A lone phenylalanine sits amid the many charged side chains of this mostly helical site, which has a cluster of lysines and arginines on one side and a run of carboxylates on the other. The target is a DNA-binding protein from Verrucomicrobiota, and the binder is an antibody Fv.

Target sequence: MSPECVIVDANIAFKCLIRGRGDLRERFGPGGYPQLFTPQFLFVELFKHKDRLVLSSSLPEAELLAGLHTLLNQLTFVHEADIPMGTWMEAYRLCKGVDENDTPYVALTLHLAGRFWTEDDELKTGLRARGFDRFFAP

Starting Fv: VH: EVQLLESGGGLVQPGGSLRLSCAASGFTIRNYDNSWVRQAPGKGLEWVSAIKYINDNPYYADSVKGRFTISRDNSKNTLYLQMNSLRDEDTAVYYCAKERERGFSTLRVDWGQGTLVTVSS VL: DIQMTQSPSSLSASVGDRVTITCQASQDVSSYLNWYQQRPGKAPKLLIFEASRLQTGVPSRFSGSGSGTDFTFTISSLQPEDIATYYCQQTLGNPRTFGQGTKLEIK

Co-folded model of the target and the binder:
Amino acid sequence: MSPECVIVDANIAFKCLIRGRGDLRERFGPGGYPQLFTPQFLFVELFKHKDRLVLSSSLPEAELLAGLHTLLNQLTFVHEADIPMGTWMEAYRLCKGVDENDTPYVALTLHLAGRFWTEDDELKTGLRARGFDRFFAP
Amino acid sequence: EVQLLESGGGLVQPGGSLRLSCAASGFTIRNYDNSWVRQAPGKGLEWVSAIKYINDNPYYADSVKGRFTISRDNSKNTLYLQMNSLRDEDTAVYYCAKERERGFSTLRVDWGQGTLVTVSS
Amino acid sequence: DIQMTQSPSSLSASVGDRVTITCQASQDVSSYLNWYQQRPGKAPKLLIFEASRLQTGVPSRFSGSGSGTDFTFTISSLQPEDIATYYCQQTLGNPRTFGQGTKLEIK
Repeated sequence: MSPECVIVDANIAFKCLIRGRGDLRERFGPGGYPQLFTPQFLFVELFKHKDRLVLSSSLPEAELLAGLHTLLNQLTFVHEADIPMGTWMEAYRLCKGVDENDTPYVALTLHLAGRFWTEDDELKTGLRARGFDRFFAP
Repeated sequence: EVQLLESGGGLVQPGGSLRLSCAASGFTIRNYDNSWVRQAPGKGLEWVSAIKYINDNPYYADSVKGRFTISRDNSKNTLYLQMNSLRDEDTAVYYCAKERERGFSTLRVDWGQGTLVTVSS
Repeated sequence: DIQMTQSPSSLSASVGDRVTITCQASQDVSSYLNWYQQRPGKAPKLLIFEASRLQTGVPSRFSGSGSGTDFTFTISSLQPEDIATYYCQQTLGNPRTFGQGTKLEIK
């Protein structure tokens, strides 16, 4: 089977860090793993909220840092400048009125012709209503 | 459309038990933070309990620890608050709330209309 | 637990007035601070998150500022529909404690 390009949203990454020790591949069964992508903006979100991340984790600091290393090595980070302006404009049109903060993730999904991995039902419903239905279900 | 409907409130004697329910529609309950917030008559808001999307852990205010248990039933898309050893000071309107967060930033909070619990002999 | 102290506990103001409510945390909560409006008989409504960010659909006359321990909520020009009790809430840690509230009345 051809590997899928899967775009990982911030909440999936953060949840995996806290509960899965950073190993996103634990969400997949035997038989292969998709290639996992995220915009570089994920780094900004990680470090902006580091205090809440630490307080949400019961892991020792060393384990949390090891999990972060694992997570970062599993993701292919895409520079936002590599996404064409037309793709950014379409992603913004889709996300405006739903959640503008998801624009980088939707733009990367469109750019890579991939599938967006999110557990946010309101976001999925809103994007589907606007014609975006490229979601990933593990 | 997101909706939260609380039920199960009523009059109960001190030391009694009551289970509150919050039926959710328009979203999958385990994909968000879910919480209970109460408000005694004429008083302010008091955070009571939550169960978090990010770690699936329950959390409690000190005033209710050991007496209250938060849980959710994903098959019924319903949040619960089991309240035991009730006291007069537990008299309040109990709201359930759903928080949508992104990278730990609160983006939206949806509230039910509340259910009244009265603890009195 | 992080204690949140709101000031004042109540106030009266005229339509068009600038209204200021403060909130002090017992420890540094960074910018993890929400402001809620609760109209009589209604559930609370989120107005401001992350200390200063306005929720979608909230009028621009509402604003928030501060970080760390000292936070301010402002209504730049009070309107009749702003009659409510206002609450701050820290969202850094659990329990996510509320301030005691500020009851706002129109003269």

Nothing here is measured: the structures are computed, and each effect on binding is judged from how a structure prediction model rates the interface. Antibody residues are marked HC or LC for heavy or light chain and are numbered sequentially along each chain. Unmarked residues belong to the target.

At the outset, CDR-H1 lies along the acidic loop from Glu119 to Glu122, and CDR-H2 covers Phe14, Lys15 and Ile18. CDR-H3 brings arginines to the carboxylates and sets HC Phe104 between Phe14 and the helix bearing His49 and Arg52, which the light chain also meets. Each step modifies the parent sequence, meaning the best design so far.

## Step 1: LC position 29

LC Val29→Ile, in CDR-L1, leaves predicted binding about the same. Neither side chain holds a steady contact with the target, so the extra carbon has nothing obvious to offer. The replacement is not kept.

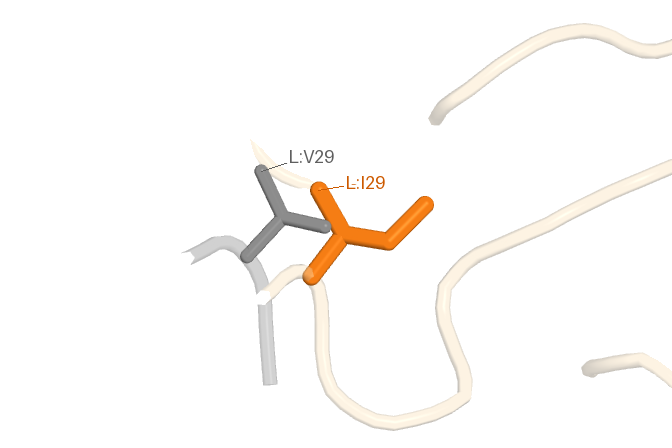
LC Val29→Ile has no target residue near enough to draw; close-ups show the old side chain in gray, the new one in orange and target residues in blue. Only one of the repeated predictions is pictured each time, with dashes for its possible hydrogen bonds; a bond that most other predictions lack is treated as absent in the text.

## Step 2: HC position 55

HC Asn55→Asp, in CDR-H2, is predicted to strengthen binding. The asparagine hydrogen-bonds to the Ser56 backbone, whereas the aspartate only grazes Ile18, Arg19 and Ser56, so direct contacts do not explain the gain. A negative charge may simply suit the basic surface around Arg19. This becomes the parent sequence.

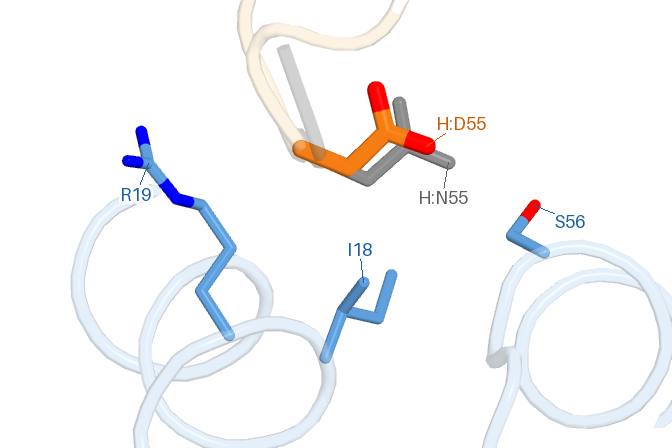
HC Asn55→Asp beside target Ile18, Arg19 and Ser56.

## Step 3: LC position 53

With LC Arg53→Ser, in CDR-L2, predicted binding is essentially unchanged. Serine removes a positive charge close to Lys48 but makes no lasting contact of its own, which suggests that the repulsion costs little. The arginine stays.

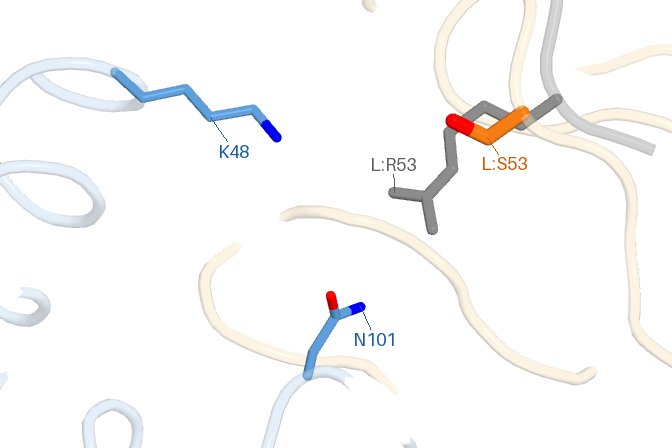
LC Arg53→Ser with target Lys48 and Asn101.

## Step 4: HC positions 54, 55 and 100

HC Ile54→Gly, HC Asp55→His and HC Arg100→Gln together make predicted binding far weaker. In CDR-H2, glycine gives up the isoleucine's packing against Phe14, Lys15 and Ile18, although the histidine rests on Arg19 and hydrogen-bonds to its backbone. In CDR-H3, glutamine loses the salt bridge to Asp120. Losing both nonpolar cover and a charge pair probably accounts for the drop, though their shares cannot be separated. All three are discarded.

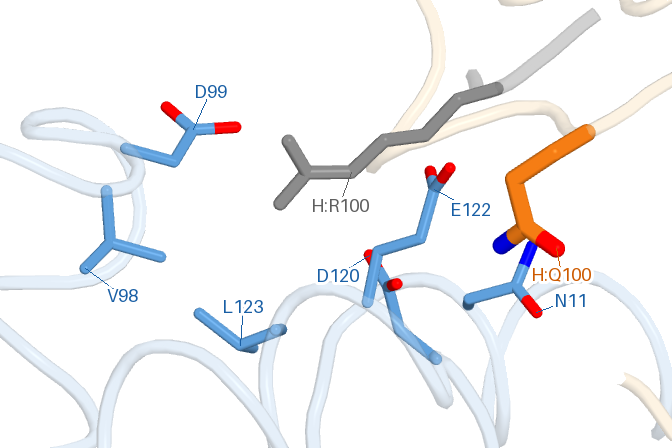
HC Arg100→Gln among target Asn11, Asp99, Asp120 and Glu122.

## Step 5: HC positions 32 and 100, LC position 92

A variant carrying HC Tyr32→Ile, HC Arg100→Leu and LC Leu92→Pro underperforms in silico. The CDR-H1 tyrosine hydrogen-bonds to Asp120 and to the backbone of Asp121 and Glu122, while isoleucine falls out of contact. HC Leu100 still lies against Asp120 but cannot pair with its charge. In CDR-L3, proline loses a backbone hydrogen bond to Arg52 and most of the packing against Arg52 and Leu55. Any of these could contribute, and the parent sequence stands.

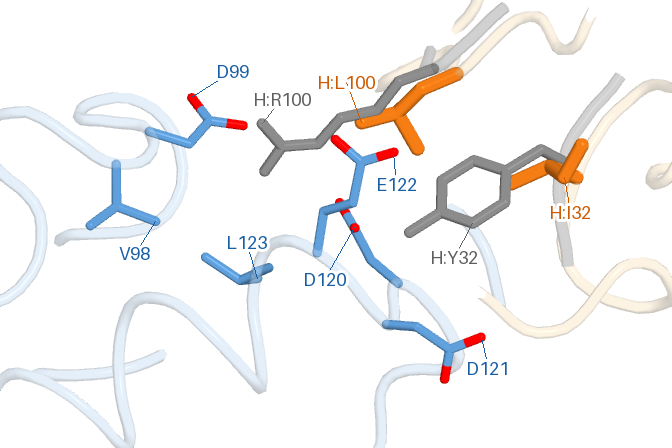
HC Arg100→Leu and HC Tyr32→Ile with target Asp99, Asp120, Asp121 and Glu122.

## Step 6: HC positions 59 and 103, LC position 32

Combining HC Tyr59→Ala, HC Gly103→Asp and LC Tyr32→Lys is predicted to weaken binding. HC Gly103 hydrogen-bonds to Asn11 through its backbone; aspartate meets His49 but loses that bond and approaches Glu45. LC Lys32 trades the tyrosine's hydrogen bond to His49 and packing against Arg52 for a positive charge beside that arginine. HC Tyr59 only brushes Ser56, so the other two replacements are the likelier causes. None is kept.

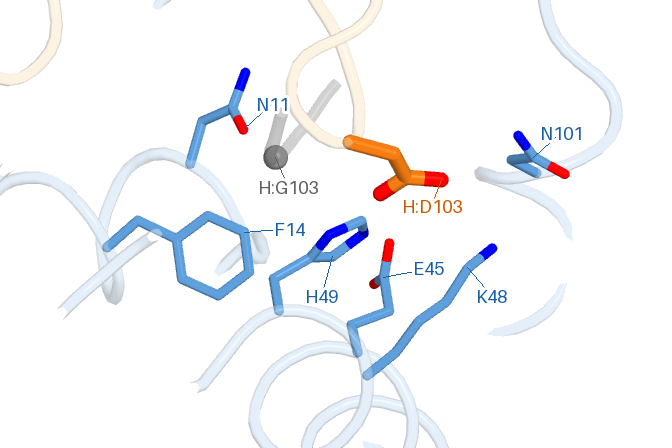
HC Gly103→Asp near target Asn11, Glu45 and His49.

## Step 7: HC positions 27, 32, 53 and 55

With HC Phe27→Tyr, HC Tyr32→Asn, HC Tyr53→Arg and HC Asp55→Thr, the Fv is predicted to bind far worse. HC Asn32 scarcely reaches the acidic loop. HC Arg53 finds hydrogen bonds to Asn11 and Arg19, but lacks the tyrosine's bond to Glu119 and its packing against Asn11, Lys15 and Glu119. HC Thr55 gains contact with Ile18, and HC position 27 stays peripheral. Removing both interface tyrosines is the most plausible cause, and the set is dropped.

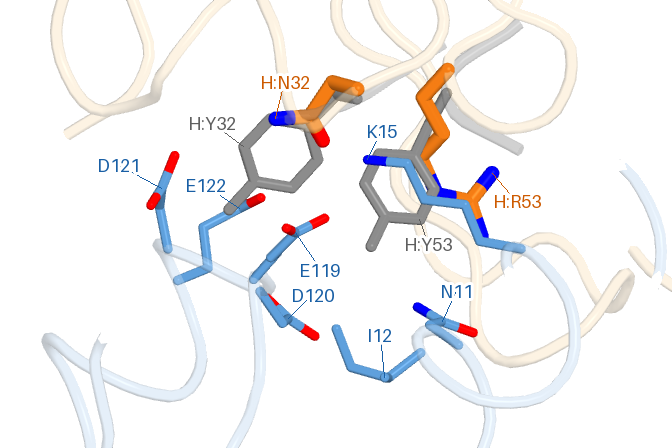
HC Tyr53→Arg and HC Tyr32→Asn with target Asn11, Lys15 and Glu119 through Glu122.

## Step 8: HC positions 55, 101, 107 and 108

After HC Asp55→Gln, HC Glu101→His, HC Leu107→Asn and HC Arg108→Tyr, predicted binding is much weaker. In the parent sequence, HC Glu101 of CDR-H3 forms a salt bridge with Arg52 and a backbone hydrogen bond to Asn11, while the other three make only glancing contacts. The variant cannot be placed reliably on the target, so there are no new contacts to interpret. It goes no further.

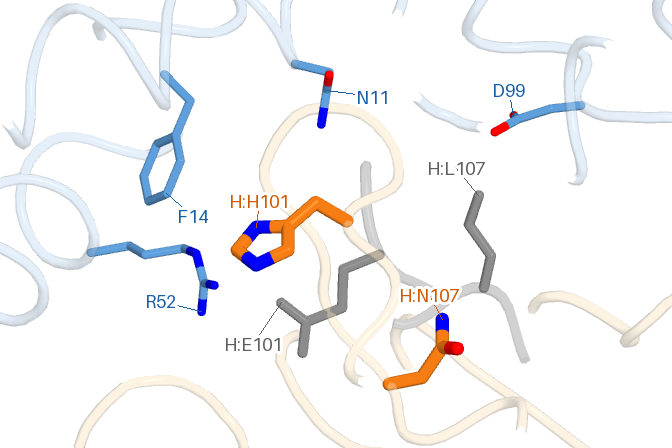
HC Glu101→His and HC Leu107→Asn with target Asn11, Phe14, Arg52 and Asp99.

## Step 9: HC position 32

On its own, HC Tyr32→Ile is predicted to weaken binding. This isolates one part of step 5. The ring's packing against Asp120 and Asp121 disappears along with its hydrogen bonds, and a new salt bridge from HC Arg100 to Glu122 does not compensate. The acidic loop appears to need the reach and hydroxyl of tyrosine, which is retained.

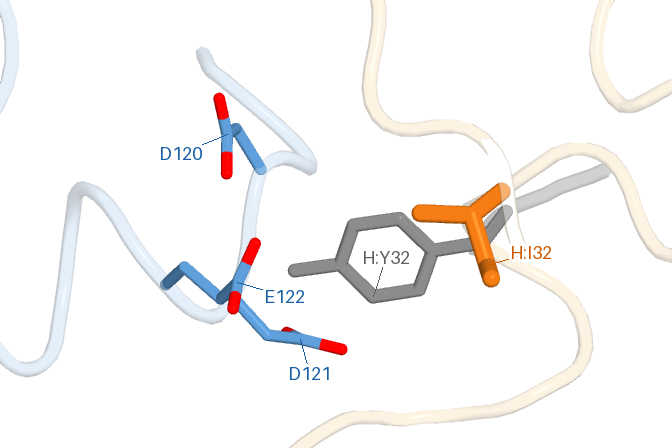
HC Tyr32→Ile facing target Asp120, Asp121 and Glu122.

## Step 10: HC positions 54 and 57, LC positions 30 and 93

The combination of HC Ile54→Phe, HC Asn57→Lys, LC Ser30→Lys and LC Gly93→Ile outperforms the parent sequence in silico. Phenylalanine keeps the contacts with Phe14, Lys15 and Ile18, extends to Asn11, and hydrogen-bonds to Arg19 through its backbone. The other three positions start without steady contacts. Now LC Lys30 lies against Asp51, while HC Lys57 skims Ser58 and LC Ile93 skims Leu55. Broader cover of the helix and a complementary charge at the rim are both plausible contributors, though neither is isolated. All four are carried forward.

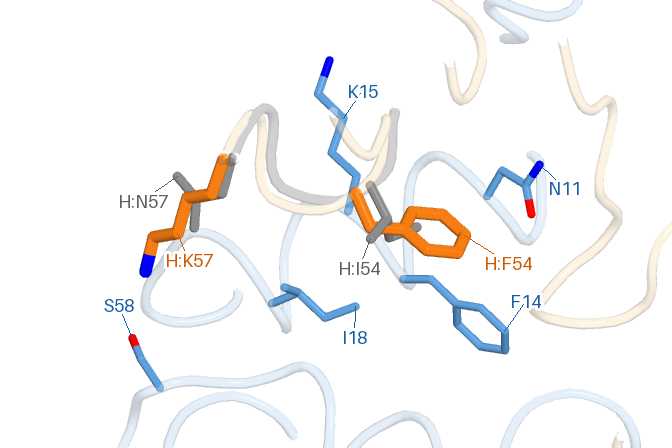
HC Ile54→Phe and HC Asn57→Lys with target Asn11, Phe14, Lys15, Ile18 and Ser58.

## Step 11: HC position 29

HC Ile29→Leu, in CDR-H1, makes no appreciable difference in silico. Neither isomer engages the target steadily. HC Arg100 picks up a salt bridge to Asp99 without evident benefit, and the isoleucine remains.

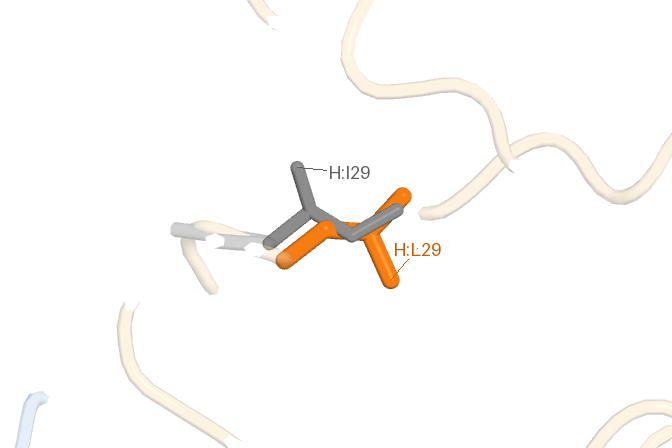
HC Ile29→Leu, with no target residue near enough to draw.

## Step 12: HC position 52, LC positions 29 and 95

With HC Lys52→Ile, LC Val29→Ile and LC Pro95→Lys, predicted binding is stronger. None of the new side chains holds a contact with the target, but the CDR-H2 replacement removes a positive charge close to Arg52. Elsewhere, LC Lys30 now forms a salt bridge with Asp51, and LC Tyr32 settles against His49. The gain may come from reduced repulsion or from a small adjustment of the light-chain loops; LC Val29→Ile, neutral in step 1, may be a passenger. All three enter the parent sequence.

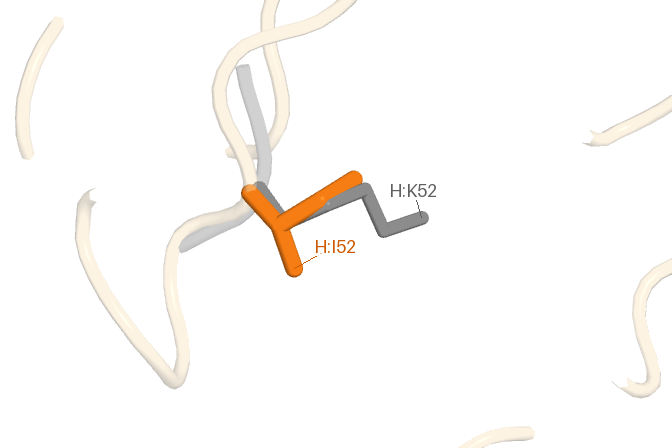
HC Lys52→Ile, with no target residue within drawing range.

## Step 13: HC positions 53, 54, 103 and 104

An Fv with HC Tyr53→Gln, HC Phe54→Asn, HC Gly103→Ser and HC Phe104→Tyr is predicted to bind worse. Both CDR-H2 amides hydrogen-bond to Asn11, but HC position 53 loses its bond to Glu119 and HC position 54 no longer covers Phe14. HC Tyr104 leaves the phenylalanine's pocket of Phe14, His49, Arg52, Leu53 and Ser56 for a surface around Phe41, Val44 and Glu45. HC Ser103 likewise moves its backbone bond from Asn11 to Lys48. The tip of CDR-H3 seems to have found a poorer seat, and the replacements are set aside.

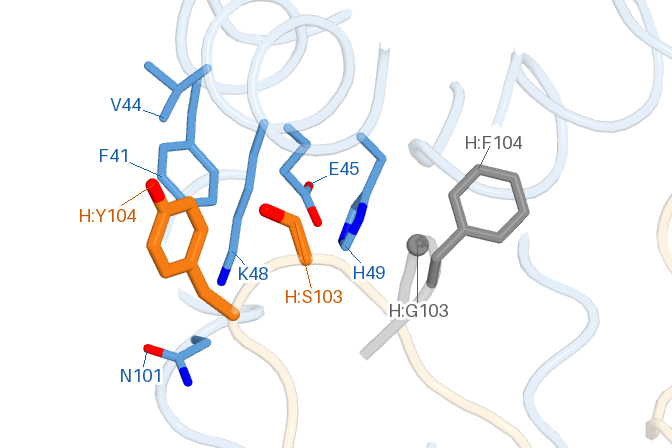
HC Phe104→Tyr and HC Gly103→Ser near target Phe41, Val44, Glu45 and Lys48, with the old binder overlaid on the new pose.

## Step 14: HC positions 54, 100 and 107, LC position 93

HC Phe54→Ile, HC Arg100→Lys, HC Leu107→Phe and LC Ile93→Thr jointly underperform in silico. The changes in contact are modest. HC Ile54 loses Asn11, and HC Lys100 keeps the salt bridges to Asp120 and Glu122 but no longer lies against the latter. HC Phe107 gains packing against Asp99, while LC Thr93 loses a light touch on Arg52 and Leu55. Reduced packing at HC positions 54 and 100 may matter, but the contacts do not settle it. The parent sequence is unchanged.

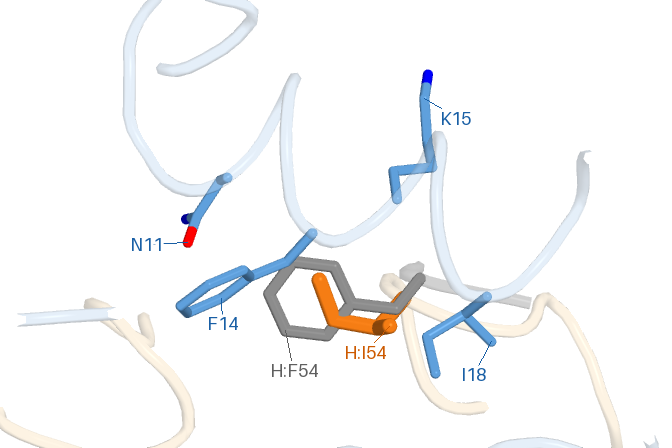
HC Phe54→Ile over target Asn11, Phe14, Lys15 and Ile18.

## Step 15: HC position 108

HC Arg108→Tyr, in CDR-H3, is predicted to weaken binding greatly. The arginine pairs with Glu122 in the starting design but only grazes it in the parent sequence, so its direct contact hardly explains the size of the effect. With tyrosine, which makes no steady contact, the pose shifts and HC Thr28 and HC Asn31 lose hydrogen bonds to the acidic loop. The arginine may support the shape of CDR-H3 or supply useful positive charge, and it stays.

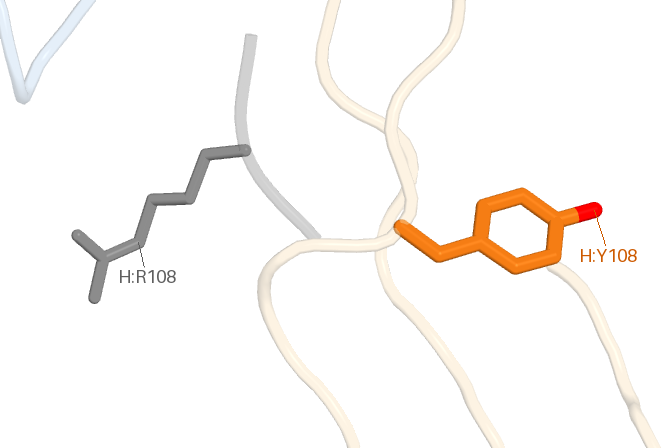
HC Arg108→Tyr, with the old binder overlaid on the new pose and no target residue near enough to draw.

## Step 16: LC position 53

LC Arg53→Ser, tried on the current parent sequence, again leaves predicted binding much as it was. As in step 3, the like charge near Lys48 goes and no contact takes its place. The replacement is not adopted.

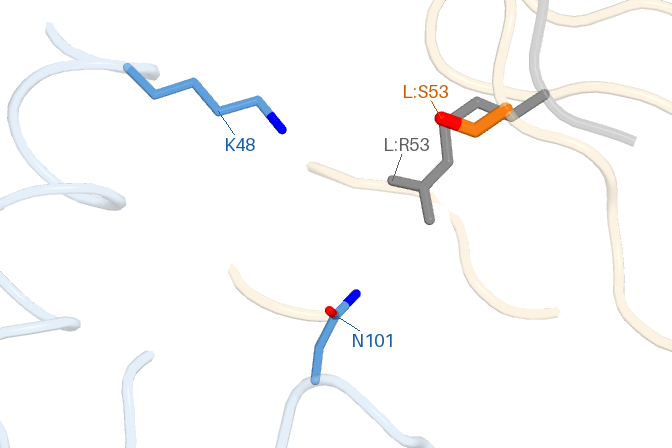
LC Arg53→Ser alongside target Lys48 and Asn101.

## Step 17: HC positions 32, 53 and 104, LC position 30

HC Tyr32→His, HC Tyr53→Ile, HC Phe104→Lys and LC Lys30→Asn give a variant predicted to bind far worse. On the acidic loop, histidine holds only Asp121. HC Ile53 loses Lys15 and Glu119, and LC Asn30 gives up the salt bridge to Asp51. HC Lys104 abandons the Phe14 pocket, whose nonpolar lining and neighboring Arg52 presumably suit a cation poorly. The blame cannot be divided among so many losses, and none of the four is kept.

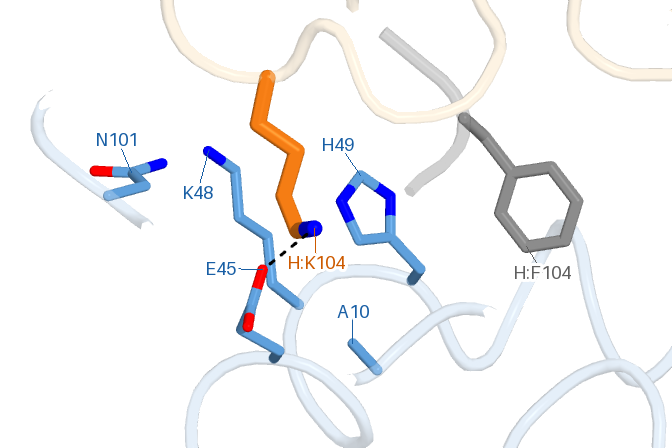
HC Phe104→Lys near target Ala10, Glu45, Lys48, His49 and Asn101, with the old binder overlaid on the new pose.

## The resulting design

The best design comes from step 12 and is predicted to bind far better than the starting Fv, with a confidently modelled interface. It carries HC Lys52→Ile, HC Ile54→Phe, HC Asn55→Asp and HC Asn57→Lys, together with LC Val29→Ile, LC Ser30→Lys, LC Gly93→Ile and LC Pro95→Lys.

Final Fv: VH: EVQLLESGGGLVQPGGSLRLSCAASGFTIRNYDNSWVRQAPGKGLEWVSAIIYFDDKPYYADSVKGRFTISRDNSKNTLYLQMNSLRDEDTAVYYCAKERERGFSTLRVDWGQGTLVTVSS VL: DIQMTQSPSSLSASVGDRVTITCQASQDIKSYLNWYQQRPGKAPKLLIFEASRLQTGVPSRFSGSGSGTDFTFTISSLQPEDIATYYCQQTLINKRTFGQGTKLEIK

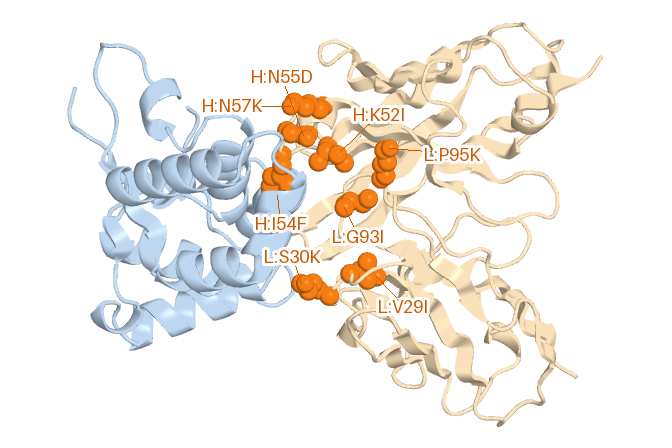
The whole final complex, with the target in pale blue, the binder in pale orange and side chains that differ from the start as orange spheres.

## What this target wants

On the acidic side, the predictions favor hydrogen-bond donors and positive charge. HC Thr28, HC Asn31 and HC Tyr32 hold the loop from Glu119 to Glu122, joined by HC Tyr53. HC Lys98 and HC Arg100 pair with its carboxylates, while HC Arg102 reaches Glu45, Asp99 and Asp102. Single replacements give the clearest support for keeping HC Tyr32 and HC Arg108, although the latter hardly contacts the target.

Around Phe14, the favored designs have aromatic rings at HC positions 54 and 104, with glycine at HC position 103 bonding to Asn11. At the rim they have aspartate at HC position 55 near Arg19, lysine at LC position 30 opposite Asp51, tyrosine at LC position 32 against His49 and Arg52, and an uncharged residue at HC position 52. Of these, only the aspartate is tested alone.

The predictions argue against combinations that shrink the interface aromatics, neutralize HC Arg100, or add like charges beside Glu45 and Arg52. They also show little to gain from lone conservative swaps away from the target, or from removing the charge of LC Arg53.